User: The target is 4-carboxymethyl-4-methylbutenolide mutase from Pseudomonas reinekei: MIRILYLLVKPESMSHEQFRKECVVHFQMSAGMPGLHKYEVRLVAGNPTDTHVPYLDVGRIDAIGECWFASEEQYQVYMESDIRKAWFEHGKYFIGQLKPFVTEELV

The starting antibody Fv is: VH: QVQLVQSGAEVKKPGASVKVSCKASGYTSTDAKMHWVRQAPGQGLEWMGRIYPDTGKTKYAPRLQDRVTMTRDTSTSTVYMELSSLRSEDTAVYYCARNEFMSFTFDYWGQGTTVTVSS VL: DVVMTQSPLSLPVTLGQPASISCKSSQSTDDFFLWFFLNWFQQRPGQSPRRLIYEVSNRDSGVPDRFSGSGSGTDFTLKISRVEAEDVGVYYCMQSLSLPRTFGQGTRLEIK

Co-folded model of the target and the binder:
Amino acid sequence: MIRILYLLVKPESMSHEQFRKECVVHFQMSAGMPGLHKYEVRLVAGNPTDTHVPYLDVGRIDAIGECWFASEEQYQVYMESDIRKAWFEHGKYFIGQLKPFVTEELV
Amino acid sequence: QVQLVQSGAEVKKPGASVKVSCKASGYTSTDAKMHWVRQAPGQGLEWMGRIYPDTGKTKYAPRLQDRVTMTRDTSTSTVYMELSSLRSEDTAVYYCARNEFMSFTFDYWGQGTTVTVSS
Amino acid sequence: DVVMTQSPLSLPVTLGQPASISCKSSQSTDDFFLWFFLNWFQQRPGQSPRRLIYEVSNRDSGVPDRFSGSGSGTDFTLKISRVEAEDVGVYYCMQSLSLPRTFGQGTRLEIK
């Protein structure tokens, strides 16, 4: 299973309330997406203040998205689909900044 | 230290078939995709297709899909491209090119195999 | 199929002078991940193609910093800040947004 994690920052011009609504729309648009096994999005609710390691200073993160793909071939199907391209056009309107991570399962 | 070593030059008559090999070394060959690209004399590059060496799954250029077959032998880390019903316009240098997983580019190319189709 | 159009097709340049090669795609790659899909290859006379630039602007290992790539949308550019004799060859852009992968026609760089 291939998993890509996304840190999302809303546009400055967009309210938090509007951003929340657009996240739900983006999730709904992911239904039936070619090659995509699963999509989740979570709003950042806060930052714990009691930690035993120094914090990484990344600024404000408003949401965390995640995509799952059953195989590299399915990732290629997804990336090449017109439905995915339209989905990313919606992303243009409600995502101010994006940082993707391709992850590897350690265990 | 990644190397892609292709089979030697071929001279063929129209209507014949040619099978070109590409042997991979310096990495685990099932951890990447392999593409084939050809170049007619004095011309640009034409993508022919791609194979997943781990599964053997293929995708071919629509122009060639009726005549091209790509296979692999995982025990020898070798992929093959076979082109049938050869025409004079199939005269070209044929390259294999490596494409790592989760990447959309070709980081290493074989030395090329010249195929000449003449009557 | 996405058509990639290069200009110029022939580029005579004086040694030490800059060179610029344009590549345009027939299909907008207005995906905000678009820059993952545009590549530049160099083919020296009698040699296999070599990757120069991937993801629009990332130089491959061992590529001199006089090479740079830029662009967005449908318009992309490869620049050589100071042309050297070893830069003679044909330069190709390639889109990898969709299959089939498609190349520009090539730009032949020569020293005049």
């Amino acid at each position: 299973m291939i998993r890509i994690l996304y840190l999302l920052v809303k546009p400055e011009s967009m309210s938090h309330e509007q951003f929340r609504k657009e996240c739900v729309v983006h999730f709904q648009m992911s239904a039936g997406m070619p090659g995509l096994h699963k999509y989740e999005v979570r709003l950042v609710a806060g930052n714990p203040t009691d930690t035993h390691v120094p914090y990484l200073d990344v600024g404000r993160i408003d949401a965390i998205g995640e995509c799952w793909f059953a195989s590299e071939e399915q990732y290629q199907v997804y990336m090449e689909s017109d439905i995915r391209k339209a989905w990313f056009e919606h992303g243009k309107y409600f995502i101010g900044q994006l940082k993707p991570f391709v992850t590897e399962e350690l265990v | 230290q990644v190397q892609l070593v292709q089979s030697g030059a071929e001279v063929k008559k129209p209507g014949a078939s040619v099978k070109v090999s590409c042997k991979a070394s310096g990495y685990t060959s099932t951890d990447a995709k392999m593409h084939w690209v050809r170049q007619a004399p004095g011309q640009g590059l034409e993508w022919m297709g791609r194979i997943y060496p781990d599964t053997g799954k293929t995708k071919y250029a629509p122009r060639l899909q009726d005549r091209v077959t790509m296979t692999r032998d995982t025990s020898t880390s070798t992929v093959y491209m076979e082109l049938s019903s050869l025409r004079s316009e199939d005269t070209a240098v044929y390259y294999c090119a490596r494409n790592e997983f989760m990447s959309f580019t070709f980081d290493y190319w074989g030395q090329g195999t010249t195929v000449t189709v003449s009557s | 199929d996405v058509v990639m159009t290069q200009s110029p097709l022939s580029l005579p340049v004086t040694l030490g002078q800059p060179a610029s090669i344009s590549c345009k795609s027939s299909q907008s790659t207005d995906d905000f991940f678009l820059w993952f899909f545009l590549n530049w290859f160099q083919q020296r006379p009698g040699q296999s193609p070599r990757r120069l630039i991937y993801e629009v602007s990332n130089r491959d290992s061992g590529v001199p910093d006089r090479f740079s790539g830029s662009g967005s949308g449908t318009d992309f550019t490869l620049k050589i800040s100071r042309v050297e004799a070893e830069d003679v060859g044909v330069y190709y852009c390639m889109q990898s947004l969709s299959l089939p992968r498609t190349f520009g026609q090539g730009t032949r760089l020569e020293i005049k």

How does it sit on the target?

Advisor: All structures and binding effects here are computed, not measured. Numbering runs sequentially along each chain; HC and LC mark the antibody's heavy and light chains, and unmarked residues are the target's.

The heavy chain meets an acidic helix. HC K33 and HC K57 form salt bridges with E72 and E73 respectively, HC Y52 hydrogen-bonds to E72, and HC M102 and HC F104 cover I2, Y75, Q76 and M79. LC F32 and LC F33 lie against a largely hydrophobic patch around F88 and L98.

User: What does the first step, HC K33V, HC Y52L and HC M102L, do?

Advisor: It is predicted to improve binding and becomes the current lead. HC V33 gives up the E72 salt bridge to rest against Q76, and HC L52 loses the E72 hydrogen bond but stays on E73. Branched HC L102 keeps methionine's contacts and adds nonpolar V102. The antibody shifts, with HC R50 replacing LC R101 as the partner of E80, and no single mutation can take the credit.

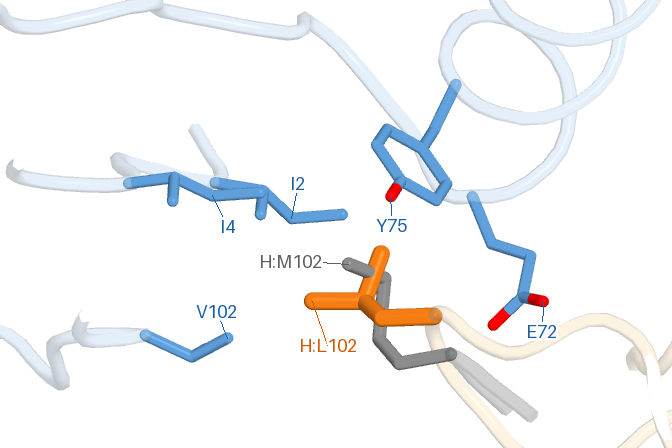
HC M102L near I2, Y75 and V102, with the old side chain gray, the new one orange and target residues blue. Only one of the repeated predictions is pictured each time, with dashes for its possible hydrogen bonds; the text goes by what most predictions agree on, which may be fewer bonds.

User: What about HC R50N with LC F32S?

Advisor: The pair is predicted to strongly destabilize the complex, and no reliable pose emerges. Asparagine cannot replace arginine's salt bridge to E80, and serine lacks the ring that lies against K92, I95 and L98. Either loss could matter.

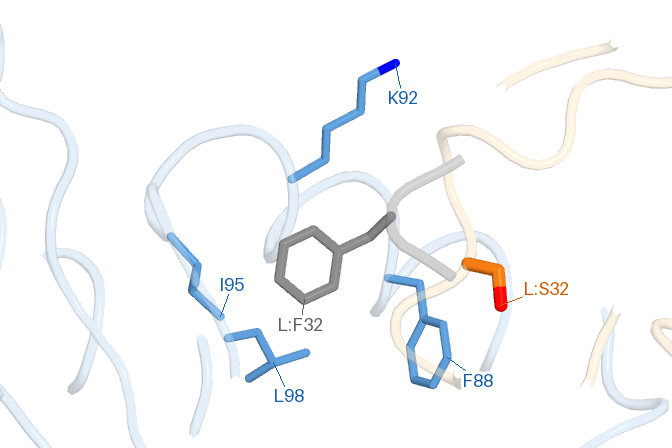
LC F32S near F88, K92, I95 and L98.

User: And HC L52N, HC E100R, HC L102Y and HC F104D?

Advisor: These are predicted to impair binding severely, leaving the placement uncertain. Plausibly, polar groups suit the nonpolar contacts poorly: HC L102 sits against I2, Y75 and V102, and HC F104 against Y75, Q76 and M79. The aspartate also brings negative charge toward an acidic helix.

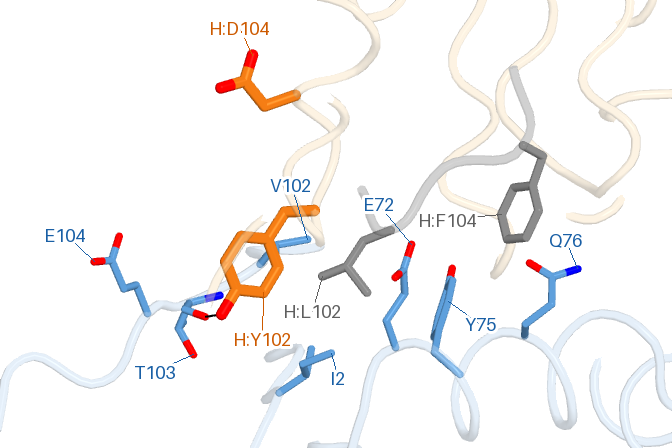
HC L102Y and HC F104D near I2, Y75, Q76 and V102.

User: How do HC D54Y, HC T55H, LC F32L and LC F33L fare?

Advisor: They are predicted to impair binding. With no dependable pose, the old contacts are the only guide. HC D54 and HC T55 hydrogen-bond to S71 and E73, where rings may fit badly, while leucines offer less surface than phenylalanines around L98.

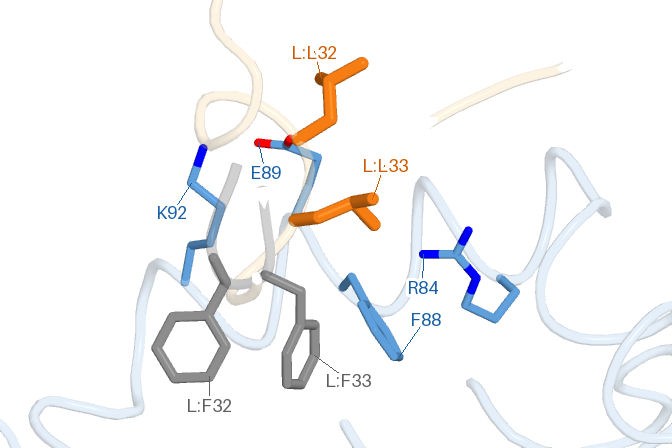
LC F32L and LC F33L near F88 and K92, with the old binder laid onto the new pose.

User: What happens with HC D54K and HC F101H?

Advisor: This step is predicted to destabilize the complex greatly, and its geometry is unclear. Lysine might seem a better neighbor for E73, but it replaces an aspartate that hydrogen-bonds to S71. Histidine also makes the ring against I2 and E72 smaller and more polar.

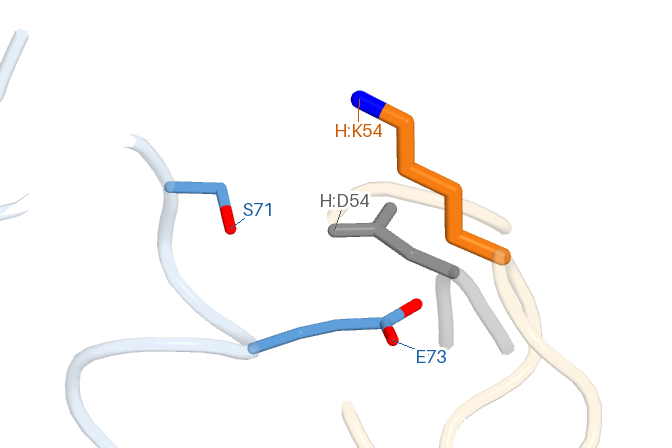
HC D54K beside S71 and E73.

User: And HC A32Y, HC P53A and HC N99P?

Advisor: Together they are predicted to impair binding sharply, with no trustworthy pose. HC P53 rests on E73, but HC A32 has no steady contact and HC N99 only grazes E72 and Q76, so the contacts hardly explain so large an effect.

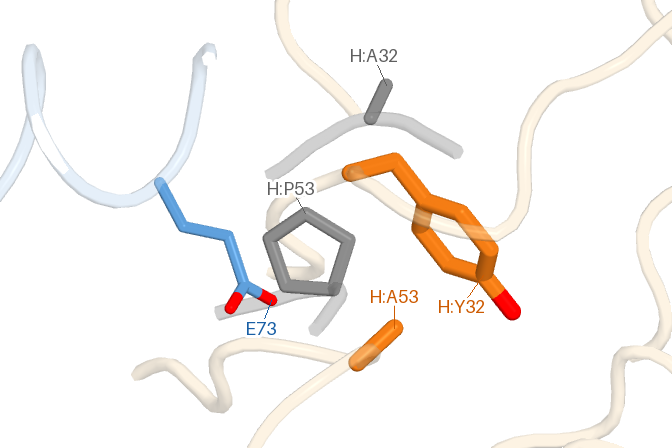
HC P53A and HC A32Y near E73.

User: What about HC A32Y with LC F32Y?

Advisor: That is also predicted to impair binding greatly, without a clear pose. One mutation adds bulk, and the other adds a hydroxyl to the ring against K92, I95 and L98. Which matters is unresolved.

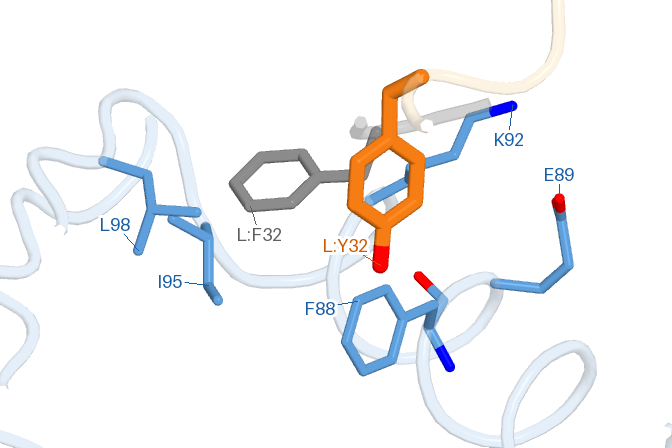
LC F32Y near F88, K92, I95 and L98.

User: And LC F32Y with HC D54G and LC L97Y?

Advisor: Predicted binding is about unchanged, so the current lead stays. LC Y32 remains on K92 and hydrogen-bonds to the I95 backbone, suggesting that tyrosine can fit here. LC Y97 settles against K85, but HC G54 loses the S71 hydrogen bond, and gains and losses may cancel.

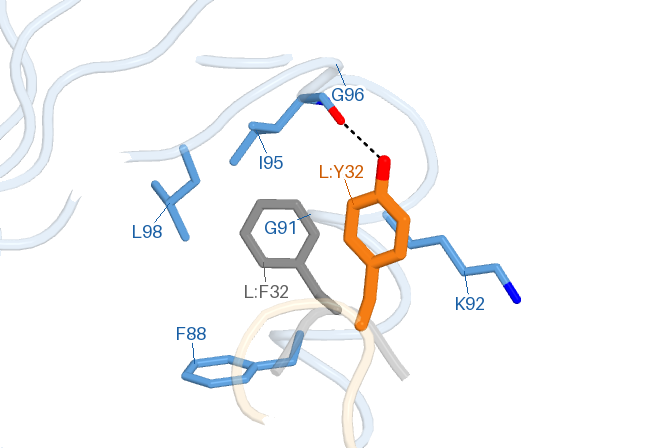
LC F32Y beside K92, I95 and L98.

User: What do HC P53A, HC D54G, LC D31E and LC S98E do?

Advisor: They leave predicted stability much the same and are not kept. LC E31 forms a salt bridge with R84, and LC E98 with K85. Meanwhile the heavy chain loses packing on E73, and LC F33 leaves F88.

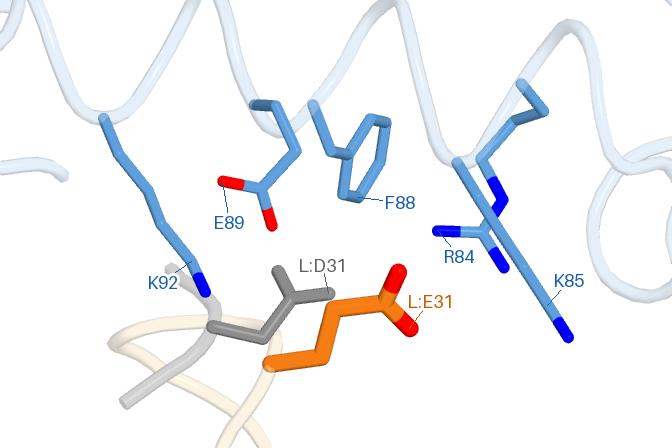
LC D31E near R84, K85, E89 and K92.

User: How about HC P53H, HC D54Y and LC F33A?

Advisor: This combination is predicted to destabilize the complex badly, and no pose is convincing. Larger rings may crowd the loop at S71 and E73, while alanine removes the ring touching Y6, F88 and L98.

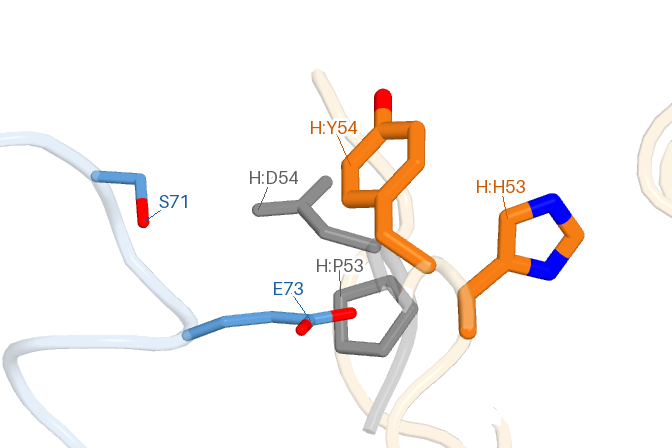
HC D54Y and HC P53H beside S71 and E73.

User: And HC N99P, HC F104T, LC L97Y and LC S98E?

Advisor: These are predicted to stabilize the complex, and all enter the current lead. K85, previously only brushed by these light-chain positions, now lies against LC Y97 and pairs with LC E98. A ring suits lysine's hydrocarbon stem, and a carboxylate suits its charged tip. The smaller HC T104 retains M79 but releases Y75 and Q76, while HC P99 just grazes Q76. The K85 contacts may help, though their effect is not isolated.

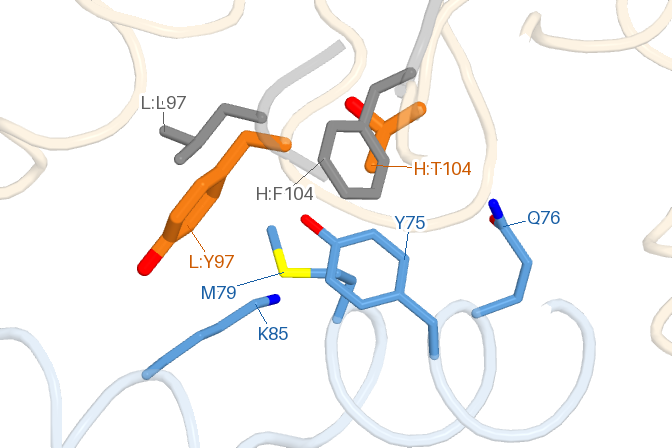
HC F104T and LC L97Y with Y75, Q76, M79 and K85.

User: What follows from HC T55Y, HC F101K and HC L102F?

Advisor: They are predicted to impair binding substantially. HC Y55 loses threonine's side-chain hydrogen bond to E73. HC K101 keeps E72 but abandons I2 and V102, nonpolar partners that probably suit phenylalanine better. HC F102 retains most of leucine's contacts, though not the one with I4.

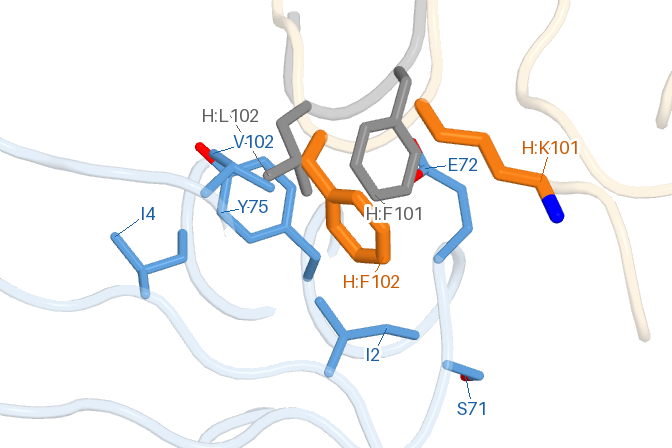
HC L102F and HC F101K near I2, I4, E72, Y75 and V102.

User: What about HC A32Y with LC V56A?

Advisor: Little change in binding is predicted, and neither is kept. In the current lead HC A32 touches E72, as does the tyrosine, while LC A56, like the valine, makes no steady contact. HC T55 loses its hydrogen bonds to E73.

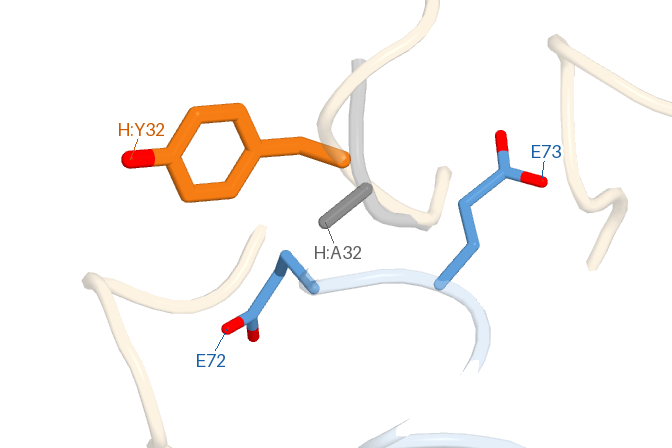
HC A32Y beside E72 and E73.

User: And HC A32Y with LC D31E?

Advisor: Predicted binding stays about level, so the current lead stands. The longer LC E31 reaches R84 and F88, but HC T55 again loses its E73 hydrogen bonds, possibly offsetting that gain.

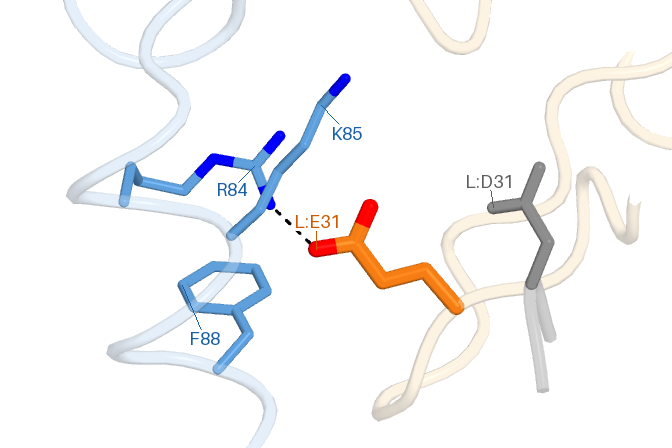
LC D31E near R84, K85 and F88, with the old binder laid onto the new pose.

User: How do HC V33T, HC P53Y and HC K59R fare?

Advisor: The complex is predicted to be about as stable, and none carries forward. HC T33, similar in shape to valine, stays on Q76. HC Y53 makes a backbone hydrogen bond with E73, and HC R59 only skims E80, as lysine does.

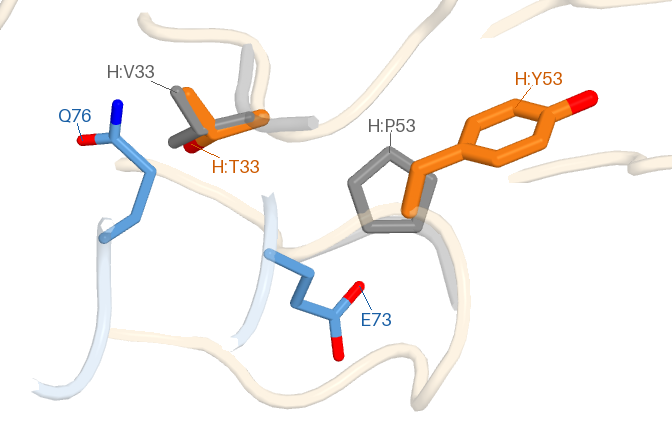
HC V33T and HC P53Y near E73 and Q76.

User: What about LC D31E with LC L34V?

Advisor: This pair is predicted to improve binding and joins the current lead. Neither original residue has a steady contact. Now LC E31 bridges to R84 and lies against F88, while LC V34 lightly touches L98. The same bridge appears in earlier neutral steps alongside losses at E73, so keeping those contacts may matter, although the valine could also contribute.

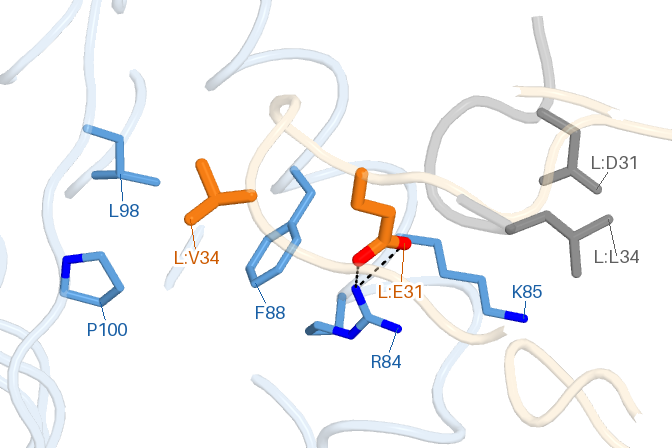
LC D31E and LC L34V near R84, F88 and L98, with the old binder laid onto the new pose.

User: And HC A32Y with HC F101W?

Advisor: They are predicted to destabilize the complex. HC Y32 still touches E72, while HC W101 keeps I2 and V102 but leaves E72. The HC T55 hydrogen bonds to E73 and the LC E31 bridge to R84 disappear, suggesting that the added bulk disturbs the wider fit.

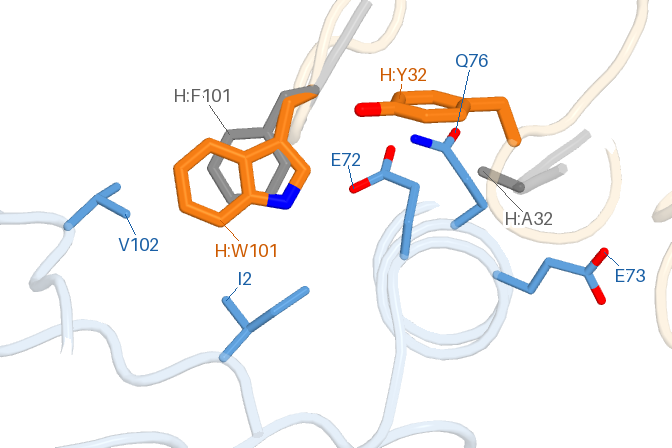
HC F101W and HC A32Y near I2, E72, E73 and V102.

User: Which design comes out best overall?

Advisor: The one carrying HC K33V, HC Y52L, HC N99P, HC M102L, HC F104T, LC D31E, LC L34V, LC L97Y and LC S98E: VH: QVQLVQSGAEVKKPGASVKVSCKASGYTSTDAVMHWVRQAPGQGLEWMGRILPDTGKTKYAPRLQDRVTMTRDTSTSTVYMELSSLRSEDTAVYYCARPEFLSTTFDYWGQGTTVTVSS VL: DVVMTQSPLSLPVTLGQPASISCKSSQSTDEFFVWFFLNWFQQRPGQSPRRLIYEVSNRDSGVPDRFSGSGSGTDFTLKISRVEAEDVGVYYCMQSYELPRTFGQGTRLEIK

Together these mutations are predicted to improve binding greatly over the start, with moderate confidence in the modelled interface.

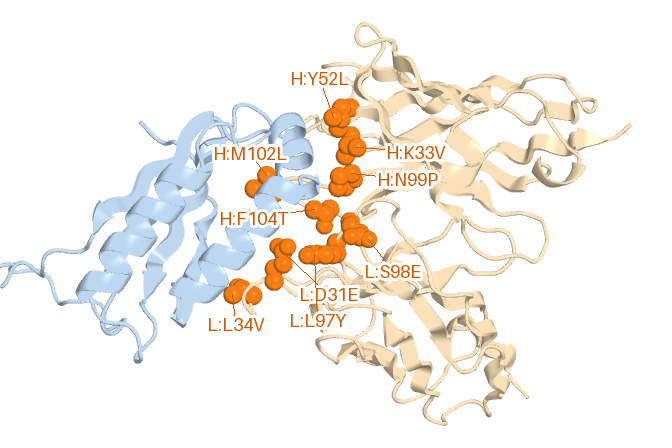
The whole final complex, with the target pale blue, the binder pale orange and side chains that differ from the start as orange spheres.

User: What does this target want from a binder?

Advisor: The predictions favor hydrophobic cover on two patches. HC F101 and HC L102 cover I2, Y75 and V102, while aromatic LC F32 and LC W35 cover Y6, F88, I95, L98 and P100. They also favor matched charges: HC R50 for E80, LC E31 for R84, and LC E98 for K85, with the ring of LC Y97 alongside. Along the acidic helix, modest side chains suffice, with HC V33 on Q76, HC L52 on E73, HC T104 on M79, and HC D54 and HC T55 hydrogen-bonding to E73.

The predictions disfavor combinations that strip the rings from LC F32 or LC F33, replace HC F101, remove the charge of HC R50, or put large side chains in place of HC D54, HC T55 or HC L102. Every step changes several residues, so these preferences at single positions remain inferences.